# Mutating an antibody Fv against an FeS cluster biogenesis domain-containing protein from Desulfobulbaceae

Target sequence: MLTVTAAAIENLKGYMAQNKISTPIRVTIQRSCSGMGLALALDEKKTDDKVFEEDGITFVIDGDVLSSTGKITVDYLKSSGCGCSGDGGFNITSEKKLTSSAGGCGGSCSSGCSC

Starting Fv: VH: QVQLQESGPGLVKPSETLSLTCTVSGGSIDFSNYIWGWIRQPPGKGLEWIGSIYNSGDTDYNPSLKSRVTISVDTSKNQFSLKMNSMTAADTAVYYCARNKNGSPPPGLIQVEQYFDYWGQGTLVTVSS VL: QSALTQPPSVSGAPGQRVAISCTGSSANLDKSYYFHWYQQLPRTAPKLLIYGDKKRASGVPDRFSGSQSGTSASLVITGLQPEDEADYFCQSYDFFNGLFVFGTGTKVTVL

Computed backbone of the complex, before any changes:
């Protein structure tokens, strides 16, 4: 199942309206320096996708990915302080851990922002 | 319609630096909806992506070329540029500038459909002593 | 990184159907992988032909179509015409590694 917080919906709606985007939002696996994680992608619906509708936004997730993750939560985390331009970001978590044991370079909060 | 035009020298000596400029007309480079790229094609061969730049000045480079490539943007002139150091005969190619339709989404949001919808005419750069 | 493999050439008589394959070898990509196609007429720049596997760029005739199956894609030209004689390149984007990957190219000859 997919849970999308109010903060995430608000930020997606704002971005999509500003850029006149109406495509679905895909939850996908992304490799990073911290191993494997989840990310959002602008993408069209495909065969085998599970589809979720939240406040007029269509979310799609590959069925195999959803089986591997279990319940997914999409949130938006504000940067500290004044929230420098474009500095906040989406945070996607899952019920089941993605199976990378590689140590991560966890995100450093606000180290590059000096509002 | 948007048009792109490459300019710069057609001949570069070995070990010297190539400098090319792409001039954009019929549209503004300052829109965040697009990414601006450089691609090259050795004579009779395929295409190789060199790198791309956002209107913000942020860049992405082909890892095989990254150590000697710099891409920059000048929004006031509606131009972006390529510098490539330490040129060799293997760098002889037609160099294209091109537009990638996808802008910069917020952190944690990516666009998976990445392609070049408009291309310049290309400029041949020959590396010869 | 891996190139996309295409046959070096294909040919057909006017009115015939030709198909161009494009095969990748990436082992760790998810199912979001898209293929795009460019036509390059002699001594000209590449021109976008098909994007997102099967969507035609503006002005591209219906006789051009694209499809994808797994890590392979196909460009099909029906009703082949003399002006279709060109080089054709597929392209994908490896968003895990941030790389644009082009195919080896296919020359289409109209007999």
């Amino acid at each position: 199942m997919l849970t999308v917080t109010a903060a995430a919906i608000e930020n997606l709606k704002g971005y999509m309206a500003q850029n006149k985007i109406s495509t679905p939002i895909r939850v996908t696996i992304q490799r990073s320096c911290s191993g494997m994680g989840l990310a959002l992608a602008l993408d069209e619906k495909k065969t085998d996708d599970k589809v979720f509708e939240e406040d007029g936004i269509t979310f799609v997730i590959d069925g195999d990915v959803l089986s591997s993750t279990g319940k997914i939560t999409v949130d938006y985390l504000k940067s500290s302080g004044c929230g420098c331009s474009g500095d906040g970001g989406f945070n996607i978590t899952s019920e089941k851990k993605l199976t990378s044991s590689a140590g991560g370079c966890g995100g450093s909060c606000s180290s590059g922002c000096s509002c | 319609q948007v048009q792109l035009q490459e300019s710069g020298p057609g001949l570069v000596k070995p070990s010297e630096t190539l400098s090319l400029t792409c001039t954009v007309s019929g549209g503004s480079i300052d829109f965040s909806n697009y990414i601006w790229g450089w691609i090259r094609q050795p004579p009779g061969k395929g295409l190789e992506w060199i790198g791309s730049i956002y209107n913000s000045g942020d860049t992405d480079y082909n890892p095989s070329l990254k150590s000697r490539v710099t891409i920059s943007v000048d929004t006031s002139k509606n131009q972006f540029s390529l510098k490539m150091n330490s040129m060799t005969a293997a760098d002889t190619a037609v160099y294209y500038c091109a537009r990638n339709k996808n802008g910069s989404p917020p952190p944690g949001l990516i666009q998976v459909e990445q392609y070049f919808d408009y291309w310049g005419q290309g400029t041949l750069v020959t590396v010869s002593s | 990184q891996s190139a996309l493999t295409q046959p070096p050439s294909v040919s057909g008589a006017p009115g015939q159907r030709v198909a161009i394959s494009c095969t990748g070898s990436s082992a760790n990509l998810d199912k979001s992988y898209y293929f795009h196609w460019y036509q390059q007429l002699p001594r000209t720049a590449p021109k976008l032909l098909i994007y997102g596997d099967k969507k035609r760029a503006s002005g591209v005739p219906d006789r051009f179509s694209g499809s994808q199956s797994g890590t392979s894609a196909s460009l099909v030209i029906t009703g082949l015409q003399p002006e279709d004689e060109a080089d054709y390149f597929c392209q994908s984007y490896d968003f895990f590694n941030g790389l644009f990957v082009f195919g080896t190219g296919t020359k289409v000859t109209v007999l």

Numbering is sequential along each chain and follows no antibody scheme. In the starting model, heavy CDR-H3 lay against a hydrophobic patch formed by target Y15, L40, A41, L42 and F90, making backbone hydrogen bonds to the strands there. The light chain met a more polar surface that included target T28, R31, D43, E44 and K46. All structures and effects on binding described here were computed, not measured.

## Trial 1: light K31L and F96G

Together, light K31L and F96G were computed to be unfavorable, so the starting design remained the running best. Light K31 had made a backbone hydrogen bond to target K46, and light F96 had rested against target R31. The variant could not be placed reliably on the target. Losing either the charge or the aromatic ring may have been responsible.

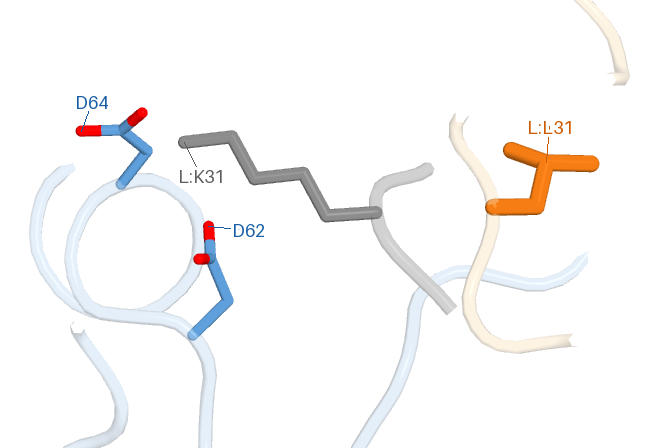
Light K31L overlaid on the earlier design's pose near target D62 and D64, with the old side chain gray, the new one orange and target residues blue. In every panel, a dashed line is a polar contact in that particular model; a bond that most other predictions lack is treated as absent in the text.

## Trial 2: heavy P105L and light Y34N

Predicted affinity increased with heavy P105L and light Y34N, and both were carried forward. Heavy P105 had packed against target Y15, while light Y34 had contacted target D43 and K46, hydrogen bonding to the former. Their replacements only grazed those partners, but the pose shifted.

Heavy I110 gained packing against target T28 and A39, and light L29 reached target D64. In exchange, heavy L109 and I110 left target A41, and I110 lost its backbone hydrogen bond to target L42. The benefit may have come from this reseating, though neither mutation can be credited alone.

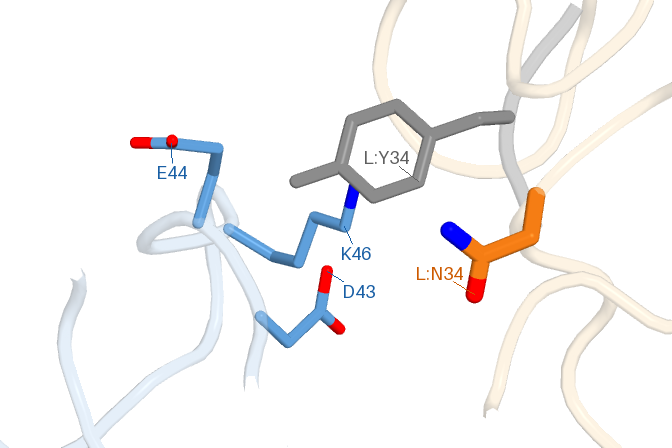
Light Y34N beside target D43, E44 and K46.

## Trial 3: heavy Y54D and light F96I

Heavy Y54D with light F96I was predicted to be tolerated, with no clear gain, and was not kept. Neither residue at heavy 54 held a steady target contact. Light I96 preserved the phenylalanine's packing against target I29 and M36, suggesting that another sizeable hydrophobe could serve there. It lost a backbone hydrogen bond to target R31, but light F95 picked one up and also contacted target Q30. Heavy I110 left target T28, and these changes may have roughly cancelled.

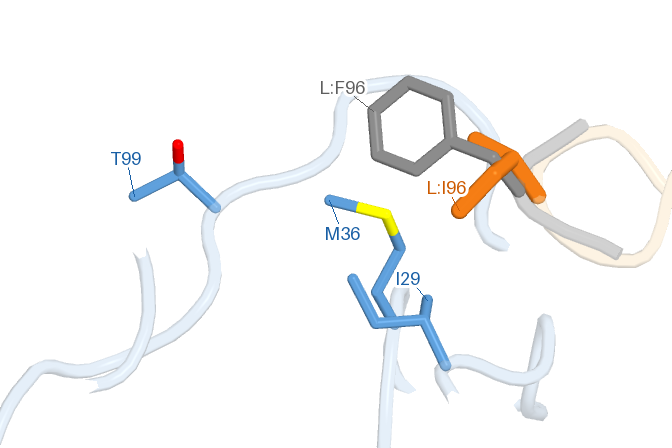
Light F96I with target I29, M36 and T99.

## Trial 4: heavy S56E

Heavy S56E left predicted affinity essentially unchanged, and the running best stood. Neither serine nor glutamate at this CDR-H2 position engaged the target consistently, so the added charge probably had little to act on.

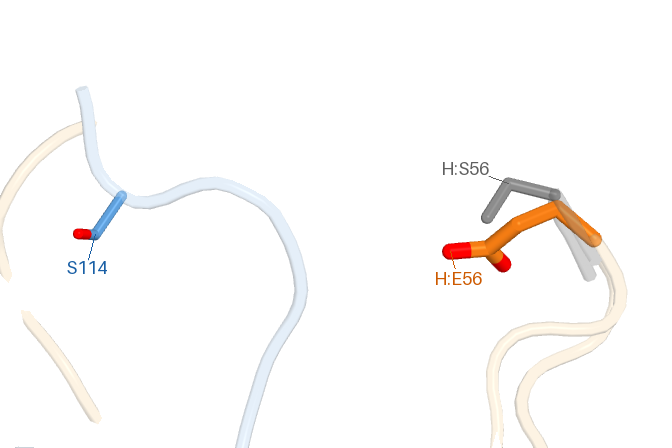
Heavy S56E with target S114.

## Trial 5: heavy S104M

Predicted affinity was lower with heavy S104M, which was dropped. The serine had brushed target Y15, whereas methionine found no lasting partner despite its longer, more hydrophobic side chain. So small a contact change does not fully explain the result.

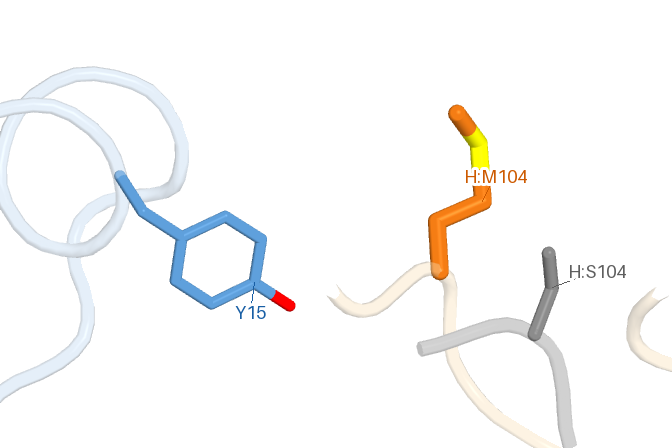
Heavy S104M near target Y15.

## Trial 6: light Y33F

Light Y33F was predicted to destabilize the complex severely and was discarded. The tyrosine had lain against target K46 and hydrogen bonded to target D62, but the variant had no dependable pose. Phenylalanine keeps the ring and lacks only the hydroxyl, which suggests that this charged surface needed a polar partner.

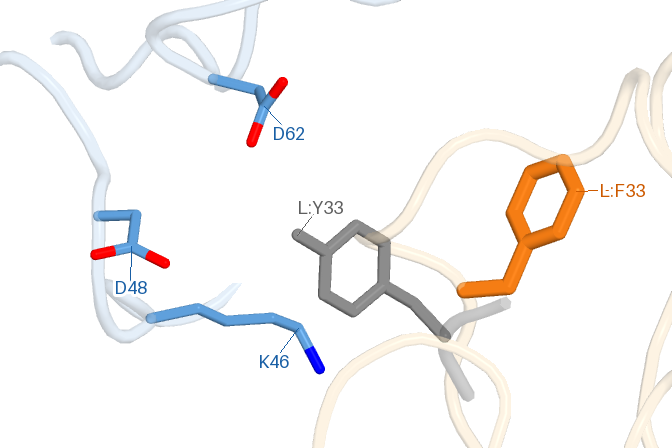
Light Y33F among target K46, D48 and D62.

## Trial 7: light F95W and N97P

The combination of light F95W and N97P was computed to be strongly unfavorable and was not retained. Light F95 had made only glancing contacts with target I29, Q30, R31 and M36, as had light N97 with R31. Afterward, no convincing binding mode emerged. A larger ring might have crowded the site, or proline might have distorted CDR-L3.

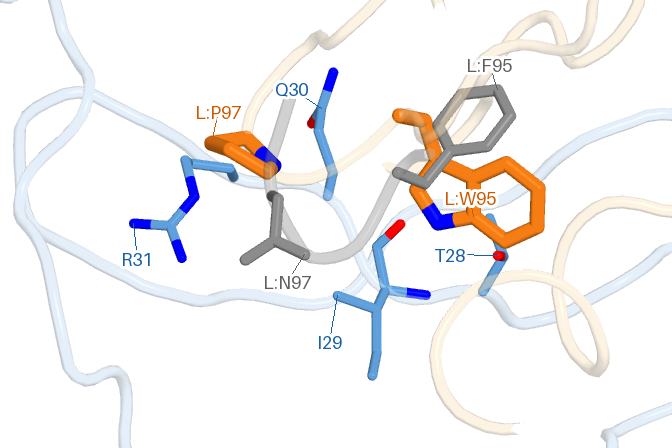
Light F95W and N97P overlaid on the earlier design's pose, with target T28, I29, Q30 and R31.

## Trial 8: heavy Y54R and L109G

With heavy Y54R and L109G, predicted affinity decreased sharply, leaving the running best in place. Heavy Y54 had no stable contact, while heavy L109 had packed against target Y15 and L40. The variant's placement was uncertain. Glycine removes a hydrophobic side chain and loosens the backbone, making it the likelier cause, although the arginine was not tested separately.

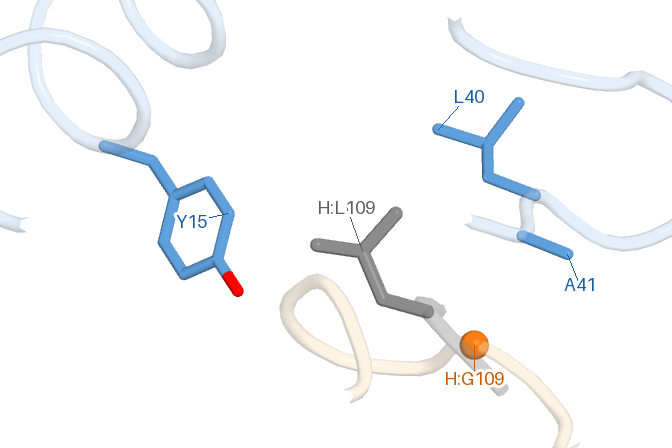
Heavy L109G with target Y15, L40 and A41.

## Trial 9: light F95P and N97D

Light F95P plus N97D was predicted to be highly damaging, and neither was kept. The original residues had only skimmed the target around I29 to R31 and M36, yet the variant could not be docked with confidence. Those faint contacts hardly account for the loss, so a change in CDR-L3 shape is a plausible explanation.

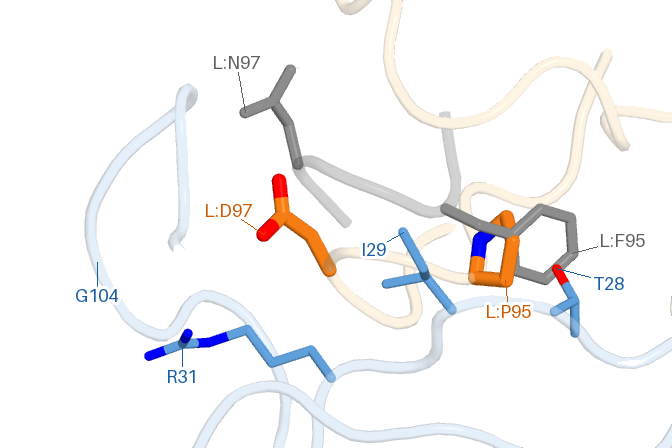
Light F95P and N97D with target T28, I29, R31 and G104.

## Trial 10: heavy L109F

Heavy L109F was predicted to stabilize the complex and became part of the running best. Leucine had contacted target Y15 and L40, whereas phenylalanine reached target L12, I25, L40, A41, L42 and F90. Light N34 also gained a hydrogen bond to target D43. The larger ring apparently filled a hydrophobic pocket that leucine had only partly occupied, a reading consistent with the glycine variant in trial 8.

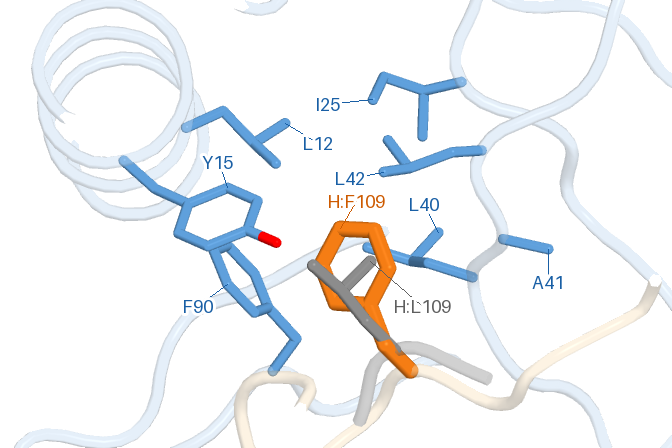
Heavy L109F among target L12, Y15, I25, L40, A41, L42 and F90.

## Trial 11: light N97E

Light N97E was computed to be favorable and was carried forward. Asparagine had by then been hydrogen bonding to target S101. Glutamate exchanged that bond for a marginal contact with target R31, while heavy P106 gained packing against target F90. Attraction to the arginine may have helped, although no salt bridge appeared. The aspartate in trial 9 offered the same charge, but it is shorter and came with light F95P, so it was no clean test of this idea.

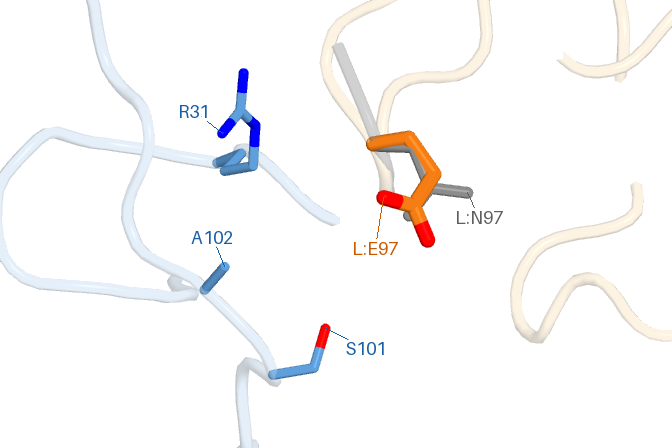
Light N97E with target R31, S101 and A102.

## Trial 12: heavy I110T

Predicted affinity was much lower with heavy I110T, so isoleucine stayed. Threonine kept the backbone hydrogen bond to target L40 and the packing against Q30 and A39, but lost target T28. Light L29 also left target I29 and D64, and light N34 lost its bond to target D43. A new backbone hydrogen bond between light S32 and target K46 did not compensate. Both side chains are beta-branched, so isoleucine's hydrophobic bulk probably mattered, perhaps by helping to seat CDR-L1 as well.

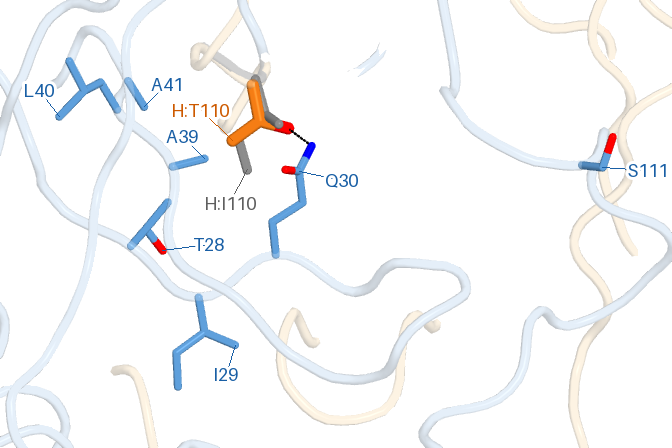
Heavy I110T with target residues including T28, Q30, A39 and L40.

## Trial 13: light S32G

Light S32G was predicted to be very damaging and was rejected. Serine had sat against target R26, while glycine held no steady contact. Nearby, light D30 lost both its hydrogen bond to target T28 and its packing against target V65. Glycine's flexibility may have unsettled CDR-L1 beyond the mutated position.

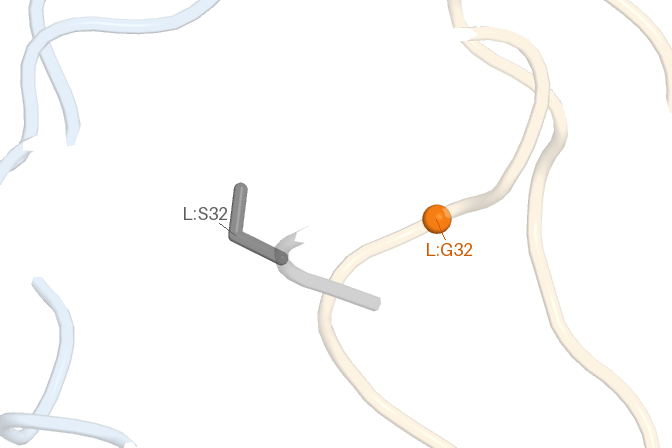
Light S32G with the old binder overlaid on the new pose and no target residue near enough to draw.

## Trial 14: heavy S104H and light S32G

Pairing heavy S104H with light S32G decreased predicted affinity steeply, and the running best was unchanged. Histidine, like serine, only brushed target Y15. The contact between light 32 and target R26 vanished again, as did the bond from light D30 to target T28, and light L29 left target I29 and D64. Given trial 13, the glycine alone could account for the outcome.

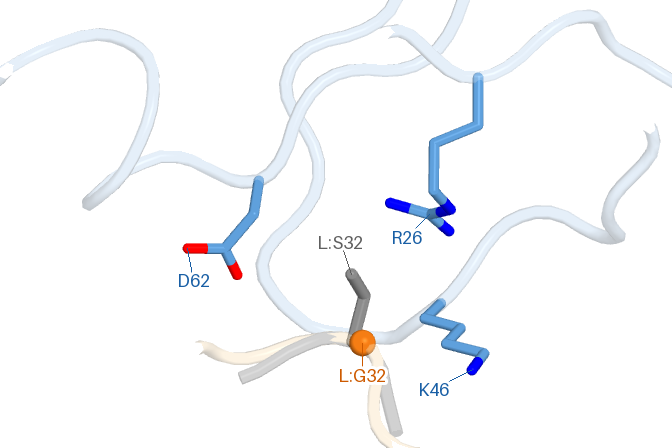
Light S32G with target R26, K46 and D62.

## Trial 15: heavy D30S and G103P

Heavy D30S and G103P together were predicted to be advantageous, and both were kept. Neither position contacted the target steadily before or after, so the contacts offer no explanation. Proline might have stiffened CDR-H3 in a useful shape, or removing a negative charge might have suited the acidic parts of the site.

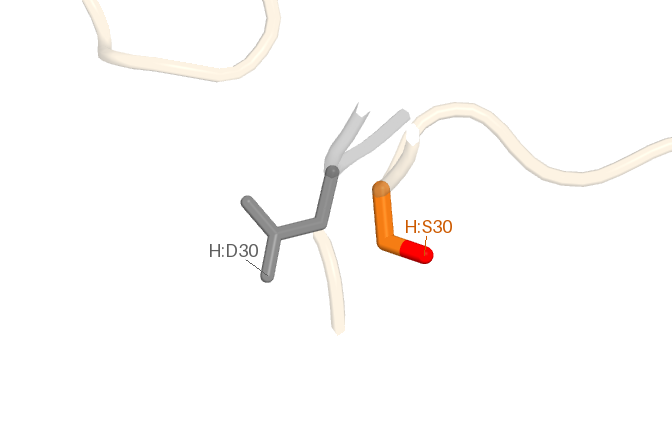
Heavy D30S, with no target residue close enough to show.

## The overall best design

The design from trial 15 was the overall best, carrying heavy D30S, G103P, P105L and L109F with light Y34N and N97E. Its predicted affinity was far higher than that of the starting Fv, and its interface was modelled with confidence.

Final Fv: VH: QVQLQESGPGLVKPSETLSLTCTVSGGSISFSNYIWGWIRQPPGKGLEWIGSIYNSGDTDYNPSLKSRVTISVDTSKNQFSLKMNSMTAADTAVYYCARNKNPSLPPGFIQVEQYFDYWGQGTLVTVSS VL: QSALTQPPSVSGAPGQRVAISCTGSSANLDKSYNFHWYQQLPRTAPKLLIYGDKKRASGVPDRFSGSQSGTSASLVITGLQPEDEADYFCQSYDFFEGLFVFGTGTKVTVL

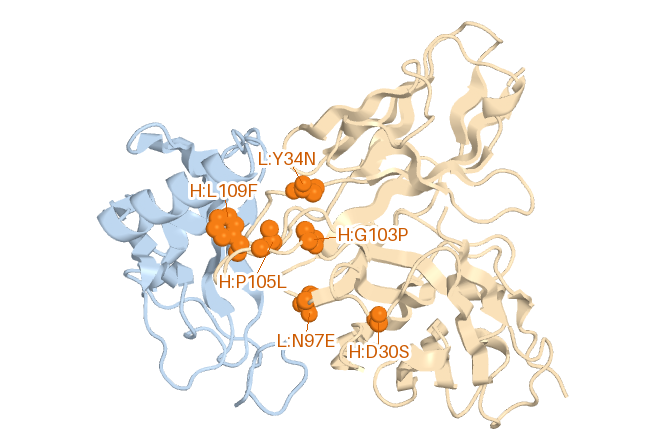
The whole final complex, with the target pale blue, the binder pale orange and side chains that differ from the start as orange spheres.

## What this target wants from a binder

The predictions favored a CDR-H3 that combined backbone pairing with hydrophobic packing. Heavy P107 hydrogen bonded to the backbone of target F90, and heavy G108 and I110 to that of target L40, while heavy P106 covered target Y15 and F90. Heavy 109 did best as an aromatic residue in the pocket around target L12, I25, L40 and F90. Heavy 110 favored a bulky aliphatic side chain against target T28, Q30 and A39.

On the polar side, the predictions favored a well-ordered CDR-L1, with serine at light 32 against target R26 and tyrosine at light 33 beside target K46. In the final model, light D30 and N34 hydrogen bonded to target T28 and D43, and light K31 and D53 formed salt bridges with target D64 and K46, respectively. In CDR-L3, phenylalanine or isoleucine suited light 96 against target M36, and glutamate suited light 97 near target R31.

The predictions argued against glycine at light 32, loss of the light Y33 hydroxyl, threonine at heavy 110 and methionine at heavy 104. Glycine at heavy 109 or light 96, leucine at light 31, tryptophan at light 95 and proline at light 95 or 97 also looked risky, though each was tested only alongside another mutation.